Biochemist: The target is a HigA-family addiction module antidote protein from Burkholderiaceae, possibly a single domain: MADSDFIHPGITVRQNCLERFNLTVTEGAQALGVSRQALTNLLSGKAGISPEMALRLDKAFGGGAETWLQRQLLHDLAKARLRLDELNVVSVVSAQQPALF

The starting binder is an antibody Fv: VH: EVQLVQSGAEVKKPGASVKVSCKASGYTFTDYFMHWVRQAPGQGLEWIGYINPKTGLATYARKFQGRVTMTADTSTSTVYMELSSLRSEDTAVYYCARSDPDLGDDMAYWGQGTLVTVSS VL: DVQVTQSPSSLSASVGDRVTITCRSSQSPPSPDVDDFLSWYLHKPGKAPQLLIYEASKRASGVPDRFSGSGSGTDFTLTISSLQPEDFATYYCQQRYIGYRTFGQGTKVEIK

Here is the predicted structure of the unmutated complex.
């Protein structure tokens, strides 16, 4: 699990889409065909990258829709792993393994 | 209070370059884009481009691409616009203007203007 | 390229008249969720331009309510409900598209 996985994908959108192409939030929203508030929510971390948003990001700025979704997936998984010990789960695999010497 | 103070009038010959400055005060310089707009005699307003002082990255109107360079000096809170290969039709008053995110990123604050005269 | 056309190029009016200026842009917002990026500026010789209206219909700070903007998509209107002596000036609309700005050619409002 890399430290970059804890960075919300909205930070990457700000850097790689807005700053790289010298756009304001309002202009980025125009390019993506969404409201300014929708983009603001993504940039601040209040919203994640949905499949539709990944397609919009890819079409407007490139980078690949699958890559944008993978950034979101890895971020969500990294956060969930912080609470791994709170998941009350038993290993069926270990429970069903034959005893070894 | 937001203030934009521009450098003084310039007289140039065709083929030369001119560099106009715009010193900003009264706000956090790197938080706002700075635009340049000109008006030639008897003509309308013409947008030249803008610079993000935070990144130093500029966007230029297509008409000026290749002849204009904008830079920002964060240590002096000053933006510069340099126009090269000057022609007589570049004679104009040049304005710097700061955008305002609360006003739709439109140009709410303007410098006093700098007359650039290009004559042989 | 975005093209912006104002009408009329000039007009003559008296103090107290209602004045209407139109602006047509070759580009519209990509969806109804995107704000209209059309603004209006006032410009007098020897002075810096002044922002009047932003986002098609919102007045900038300190702008009198005799100024109003309307329209959406590609067709926009600036209305001065009762022209005052200080309103004789040239008016410009400006369209914004993906960072680029384009001014209309201007409408000169002259005293009759």
């Amino acid at each position: 699990m890399a430290d970059s996985d804890f960075i919300h994908p909205g930070i990457t959108v700000r850097q790689n889409c807005l700053e790289r192409f010298n756009l304001t939030v309002t202009e980025g929203a125009q390019a993506l065909g969404v409201s300014r508030q929708a983009l603001t929510n993504l940039l601040s971390g209040k919203a994640g990258i949905s499949p539709e948003m990944a397609l919009r990001l890819d079409k407007a700025f490139g980078g690949g829709a699958e890559t944008w979704l993978q950034r979101q997936l890895l971020h969500d998984l990294a956060k969930a792993r912080l609470r791994l010990d709170e998941l009350n789960v038993v290993s069926v695999v270990s429970a069903q393994q034959p005893a070894l010497f | 209070e937001v203030q934009l103070v521009q450098s003084g009038a310039e007289v140039k010959k065709p083929g030369a370059s001119v560099k106009v400055s715009c010193k900003a005060s009264g706000y956090t310089f790197t938080d706002y884009f700075m635009h340049w707009v000109r008006q030639a005699p008897g003509q309308g307003l013409e947008w030249i481009g803008y610079i993000n002082p935070k990144t130093g990255l500029a966007t230029y109107a297509r008409k000026f691409q290749g002849r204009v360079t904008m830079t920002a000096d964060t240590s002096t809170s000053t933006v510069y616009m340099e126009l090269s290969s000057l022609r007589s039709e570049d004679t104009a008053v040049y304005y710097c203007a700061r955008s305002d995110p609360d006003l739709g990123d439109d140009m709410a604050y303007w410098g006093q203007g700098t007359l650039v005269t290009v004559s042989s | 390229d975005v093209q912006v056309t104002q009408s009329p190029s000039s007009l003559s009016a008296s103090v107290g008249d209602r004045v209407t200026i139109t602006c047509r842009s070759s580009q519209s917002p990509p969806s109804p969720d995107v704000d209209d990026f059309l603004s209006w500026y006032l410009h007098k010789p020897g002075k810096a331009p002044q922002l009047l209206i932003y986002e098609a219909s919102k007045r900038a700070s300190g702008v009198p309510d005799r100024f109003s903007g309307s329209g959406s998509g590609t067709d926009f209107t600036l209305t001065i409900s009762s022209l005052q002596p200080e309103d004789f000036a040239t008016y410009y609309c400006q369209q914004r598209y993906i960072g680029y700005r384009t001014f209309g050619q201007g409408t000169k409002v002259e005293i009759k």

How does it sit?

Structural biologist: All structures and binding effects here are computed, not measured. Numbering is sequential along each chain; binder residues carry VH or VL, and unprefixed residues are the target's. VH surrounds the loop from Asn22 to Thr24, while VL covers Thr26, Glu27, Gln30 and Ala31 on the next helix and reaches the loop beyond.

Biochemist: VH Asp105, in CDR-H3, hydrogen-bonds to Thr24 and Thr26. Does VH D105F make a better binder?

Structural biologist: No, a far worse one is predicted, with no reliable placement on the target. Phenylalanine cannot accept those hydrogen bonds, which probably matters.

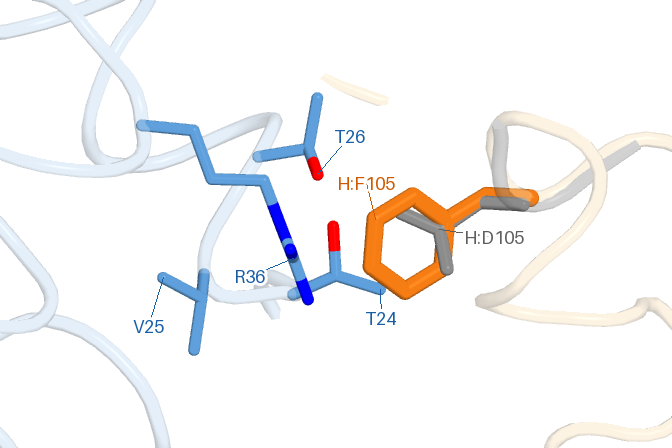
VH D105F overlaid on the earlier pose, with the old side chain gray, the new one orange, and target Thr24, Thr26 and Arg36 blue. Only one of the repeated predictions is pictured each time, with dashes for its possible hydrogen bonds; the description keeps to bonds found in a majority of the models.

Biochemist: VL Ile98, in CDR-L3, rests against Gln30 and Ala31, its backbone bonding to Gln30. Would you expect VL I98H to destabilise the complex?

Structural biologist: Yes, severe destabilisation is predicted, and the binding arrangement becomes uncertain. A polar ring may suit this helix face less than an aliphatic chain.

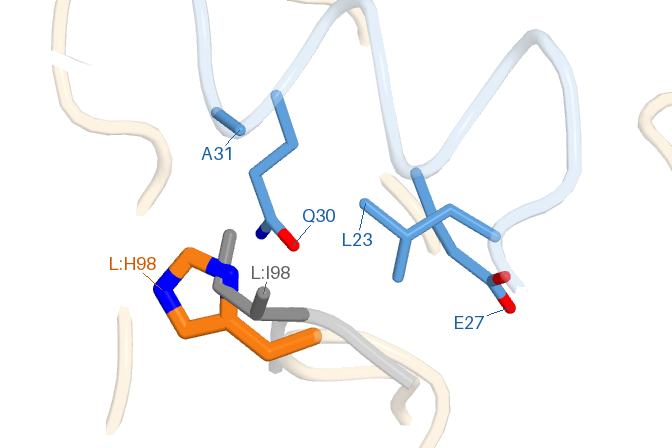
VL I98H near target Glu27, Gln30 and Ala31.

Biochemist: VH Asn52, in CDR-H2, only grazes Asn22. True or false: VH N52Y strengthens binding.

Structural biologist: False; predicted binding gets much weaker, without a dependable pose. So faint a contact doesn't explain that, though tyrosine may not fit.

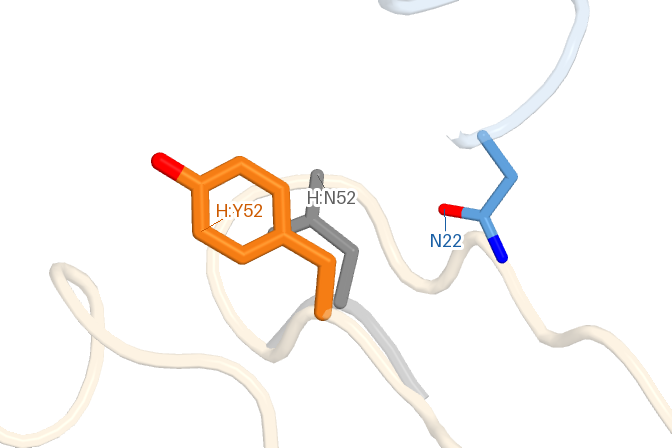
VH N52Y overlaid on the earlier pose, beside target Asn22.

Biochemist: Nearby, VH Thr59 hydrogen-bonds to Asn22. Gain, loss or no change from VH T59E?

Structural biologist: A large predicted loss, with no convincing docking. Glutamate, longer and charged, probably cannot reproduce threonine's close hydroxyl contact.

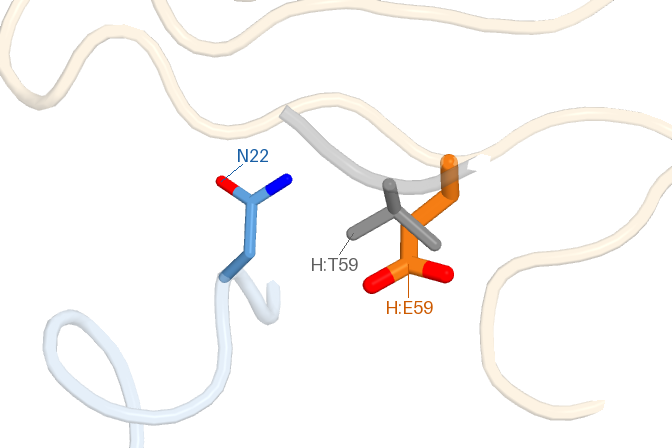
VH T59E beside target Asn22.

Biochemist: VH Leu57, also in CDR-H2, lies against Asn22 and bonds to it through the backbone. What verdict would you give VH L57V?

Structural biologist: Unfavourable; computed binding goes down. Valine keeps both contacts, but VH Phe33 loses its packing with Asn22, and VL Asp33 with Val34. Leucine's reach may help seat the binder.

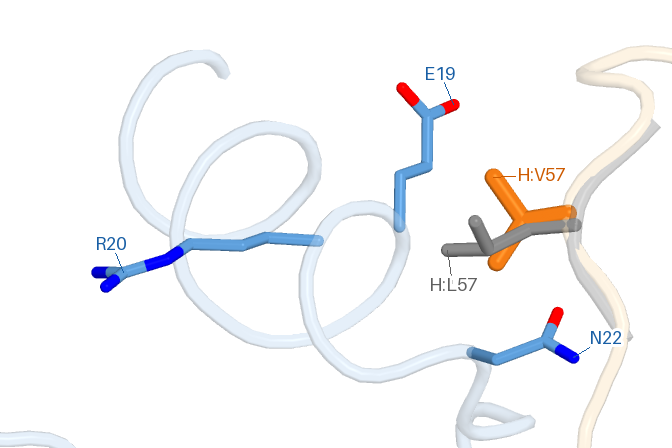
VH L57V with target Glu19, Arg20 and Asn22.

Biochemist: In the same loop, VH Tyr50 touches Asn22 and hydrogen-bonds to its backbone. Does VH Y50L improve the binder?

Structural biologist: No, it's predicted to be about the same. Leucine still touches Asn22 without the bond, and packing shifts elsewhere, so the hydroxyl seems dispensable in this setting.

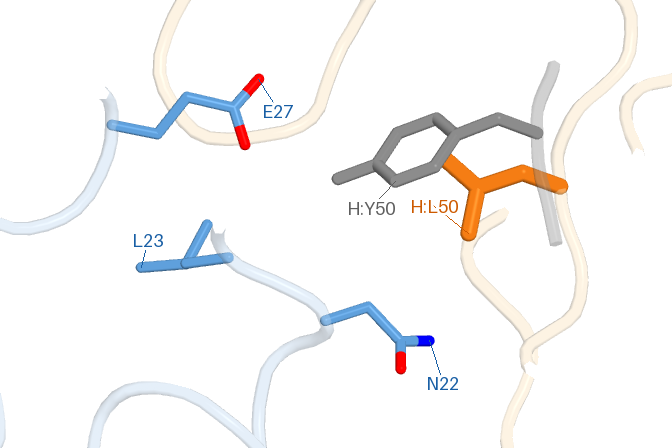
VH Y50L with target Asn22, Leu23 and Glu27.

Biochemist: VL Tyr100, in CDR-L3, has no consistent target contact. Would you expect VL Y100T to destabilise the complex?

Structural biologist: No, stabilisation is predicted, and this mutant replaces the start as the best design so far. Threonine merely brushes Glu27, but VH Tyr50 gains packing with Thr24 and Glu27 and a hydrogen bond to the latter, while VL Arg101 loses its salt bridge there. The benefit looks indirect.

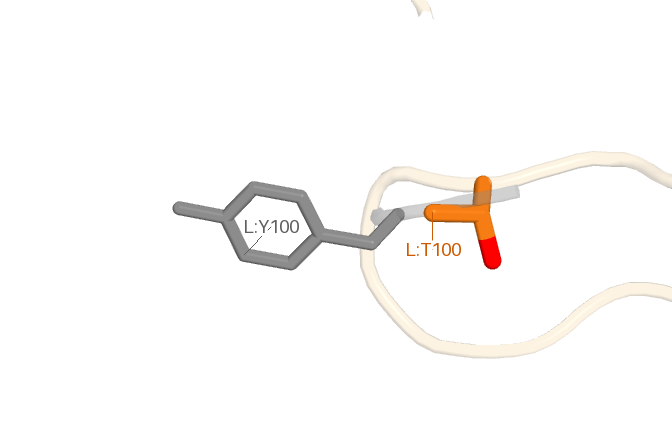
VL Y100T, with no target residue close enough to draw.

Biochemist: In that design, VL Phe37 of CDR-L1 contacts Thr26, Gln30 and Arg36. True or false: adding VL F37T strengthens binding.

Structural biologist: True, modelled binding improves, and the replacement stays. Threonine hardly reaches Gln30, yet VL Ile98 now meets Leu23 and VL Arg101 regains its salt bridge, although VH Asp105 loses bonds to the target backbone and nears the like-charged Glu27. Removing the ring may let the interface resettle.

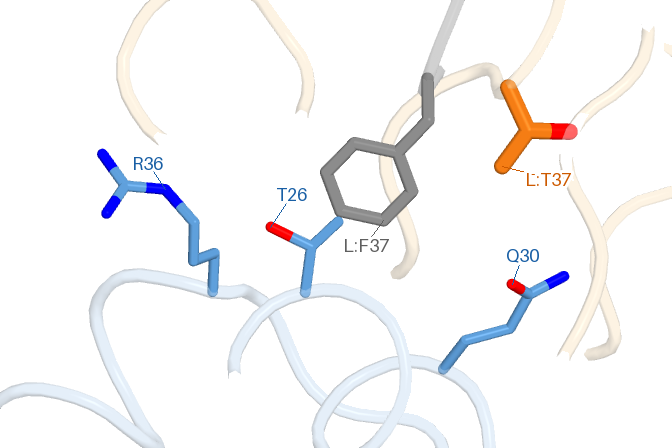
VL F37T with target Thr26, Gln30 and Arg36.

Biochemist: So VL Arg101, in CDR-L3, again pairs with Glu27. Gain, loss or no change from VL R101H?

Structural biologist: A predicted gain, also carried forward. Histidine hydrogen-bonds to Glu27. VH Asp105 escapes that charge and trades its Thr24 bond for bonds to Thr26, which the VH Gly104 backbone also engages. The shorter side chain may let CDR-H3 sit better.

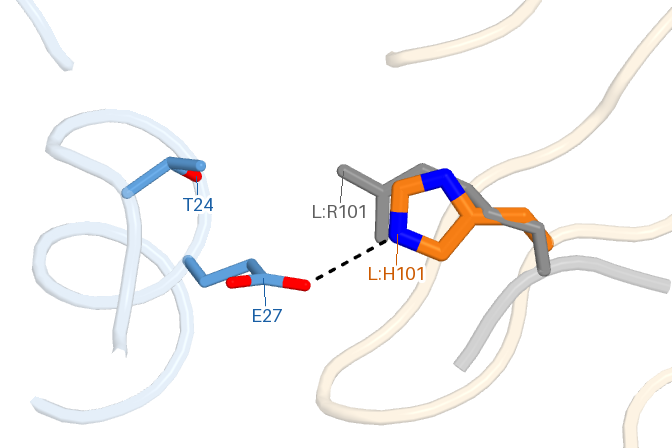
VL R101H with target Thr24 and Glu27.

Biochemist: VL Arg96, in CDR-L3, now bonds to Gln30 through its backbone. What is your verdict on VL R96I?

Structural biologist: Neutral; predicted binding is about flat, so arginine stays. Isoleucine retains that bond and adds packing with Thr26, but VL His101 loses its Glu27 bond. Gains and losses plausibly cancel.

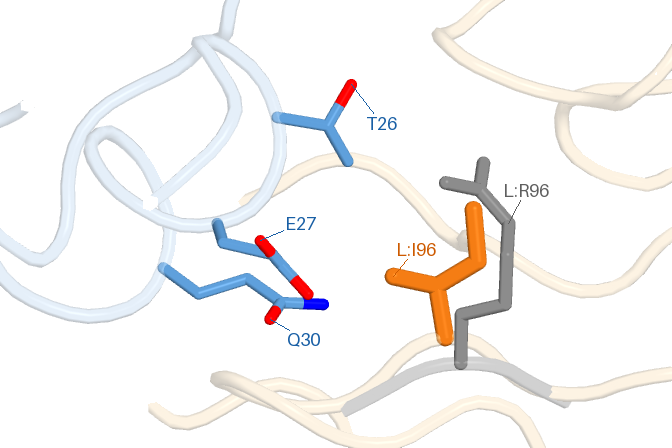
VL R96I with target Thr26, Glu27 and Gln30.

Biochemist: Its neighbour, VL Tyr97, skims Glu27 and Gln30. Does VL Y97W make a better binder?

Structural biologist: No, it's predicted to roughly match the best design so far. Tryptophan leans on Gln30, but CDR-L1 gives up contacts with Gln30, Gly33 and Val34, perhaps offsetting that.

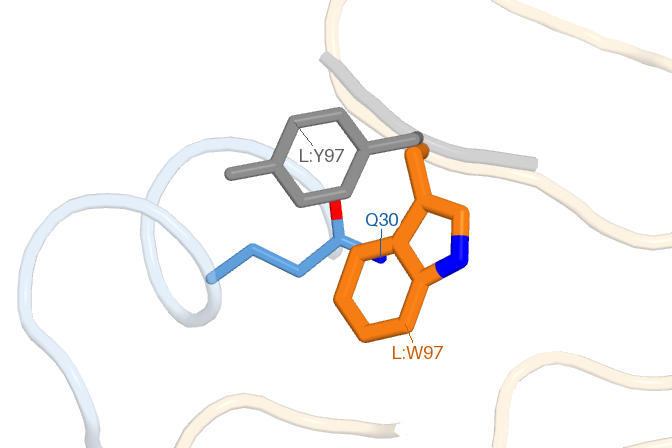
VL Y97W beside target Gln30.

Biochemist: VH Asp105 now nestles against Thr24 and Thr26, bonding to the latter's backbone and side chain. Would you expect VH D105N to destabilise the complex?

Structural biologist: Yes, greatly, in the prediction, and no trustworthy pose remains. Asparagine is nearly the same size, which suggests the carboxylate itself matters. Negative charge generally suits the exposed backbone amides at a helix's start.

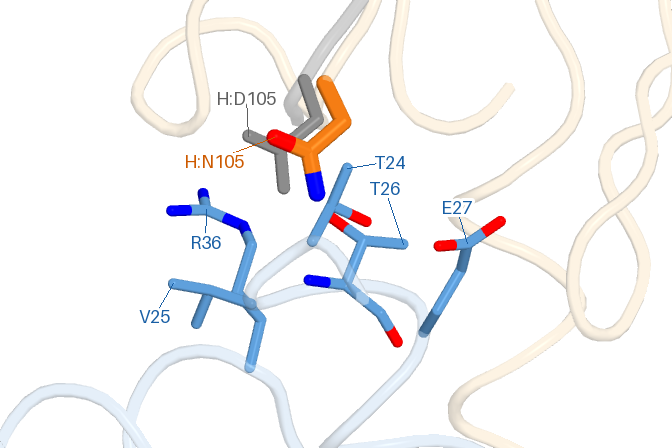
VH D105N overlaid on the earlier pose, near target Thr24, Val25 and Thr26.

Biochemist: VH Asn52 sits at the fringe of Glu19 and Asn22. True or false: VH N52L strengthens binding.

Structural biologist: False; computed binding falls sharply, and the placement is unreliable. With leucine and tyrosine both costly, this small polar residue may support the shape of CDR-H2, though its target contacts cannot establish that.

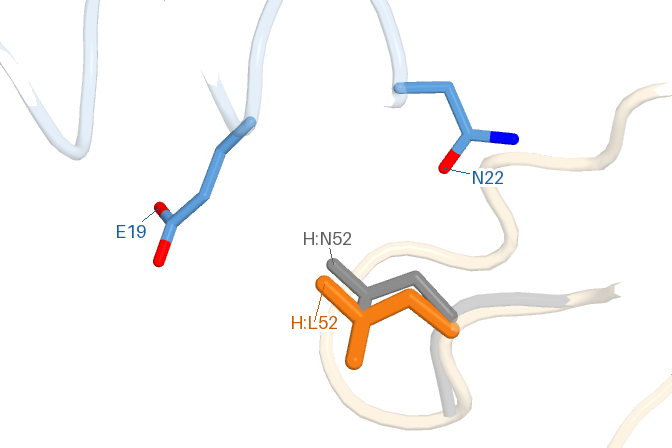
VH N52L overlaid on the earlier pose, near target Glu19 and Asn22.

Biochemist: VL Asp35, in CDR-L1, touches Ser35 and bonds to the Arg36 backbone. Gain, loss or no change from VL D35Q?

Structural biologist: No appreciable change is predicted, so aspartate remains. Glutamine makes both contacts, suggesting the charge is unnecessary. Arg36 switches its salt bridge from VL Glu55 to VH Asp105.

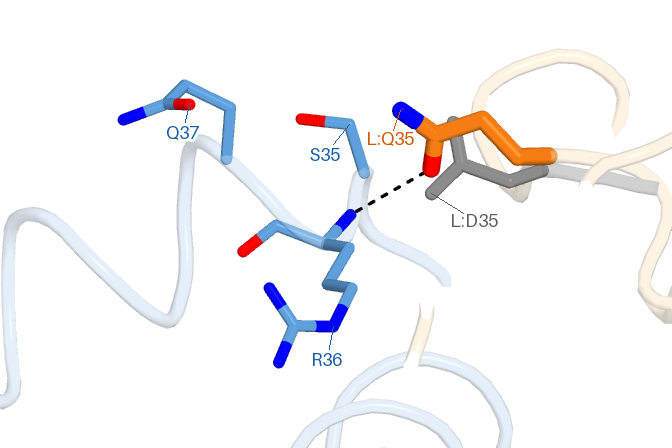
VL D35Q with target Ser35, Arg36 and Gln37.

Biochemist: VL Ile98 now lies across Glu27, Gln30 and Ala31, still bonded to Gln30. What verdict would you give VL I98H on the best design so far?

Structural biologist: Unfavourable; predicted binding goes down, though less steeply than in the starting design. Histidine keeps the backbone bond but loses the packing, and VL His101 loses its Glu27 bond. Isoleucine's nonpolar surface probably provides the better fit.

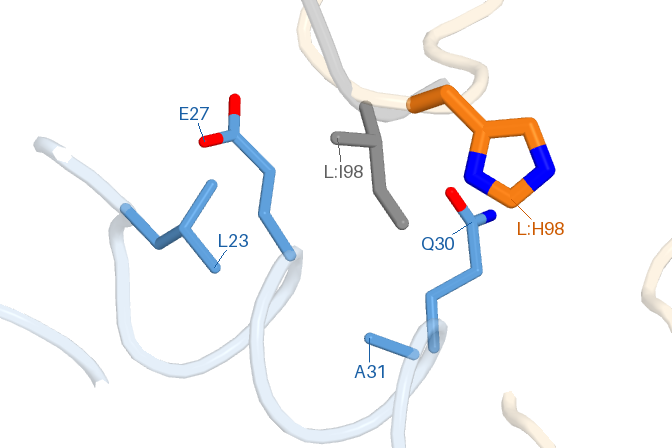
VL I98H with target Leu23, Glu27, Gln30 and Ala31.

Biochemist: Back at VH Asp105, against Thr24 and bonded to Thr26, does VH D105R make a better binder?

Structural biologist: No, a far worse one is predicted, with no credible docking. Like phenylalanine and asparagine, arginine removes the carboxylate, the likely common cause.

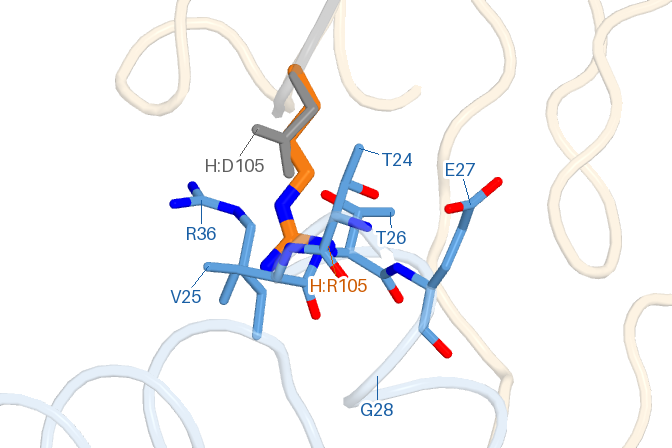
VH D105R overlaid on the earlier pose, near target Thr24, Thr26 and Arg36.

Biochemist: Which design ranks highest overall?

Structural biologist: The one carrying VL Y100T+F37T+R101H, with a confidently modelled interface and far better predicted binding than the start: VH: EVQLVQSGAEVKKPGASVKVSCKASGYTFTDYFMHWVRQAPGQGLEWIGYINPKTGLATYARKFQGRVTMTADTSTSTVYMELSSLRSEDTAVYYCARSDPDLGDDMAYWGQGTLVTVSS VL: DVQVTQSPSSLSASVGDRVTITCRSSQSPPSPDVDDTLSWYLHKPGKAPQLLIYEASKRASGVPDRFSGSGSGTDFTLTISSLQPEDFATYYCQQRYIGTHTFGQGTKVEIK

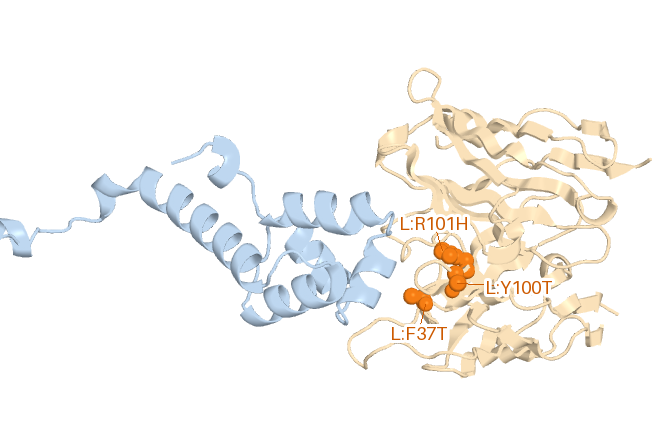
The whole final complex, target pale blue and binder pale orange, with side chains that differ from the start as orange spheres.

Biochemist: What does this target want from a binder?

Structural biologist: The predictions favour a carboxylate at VH 105 facing Thr24 and Thr26, and aliphatic VL Ile98 along the helix. Around Asn22, they prefer small polar VH Asn52 and VH Thr59, and leucine over valine at VH 57. They also favour threonine over aromatic rings at VL 37 and VL 100, and histidine over arginine at VL 101, opposite Glu27.

VH 50, VL 35, VL 96 and VL 97 each tolerate the one replacement examined, without predicted benefit. The changes to avoid are removing the VH Asp105 carboxylate, adding hydrophobic bulk at VH 52, and putting glutamate at VH 59 or histidine at VL 98.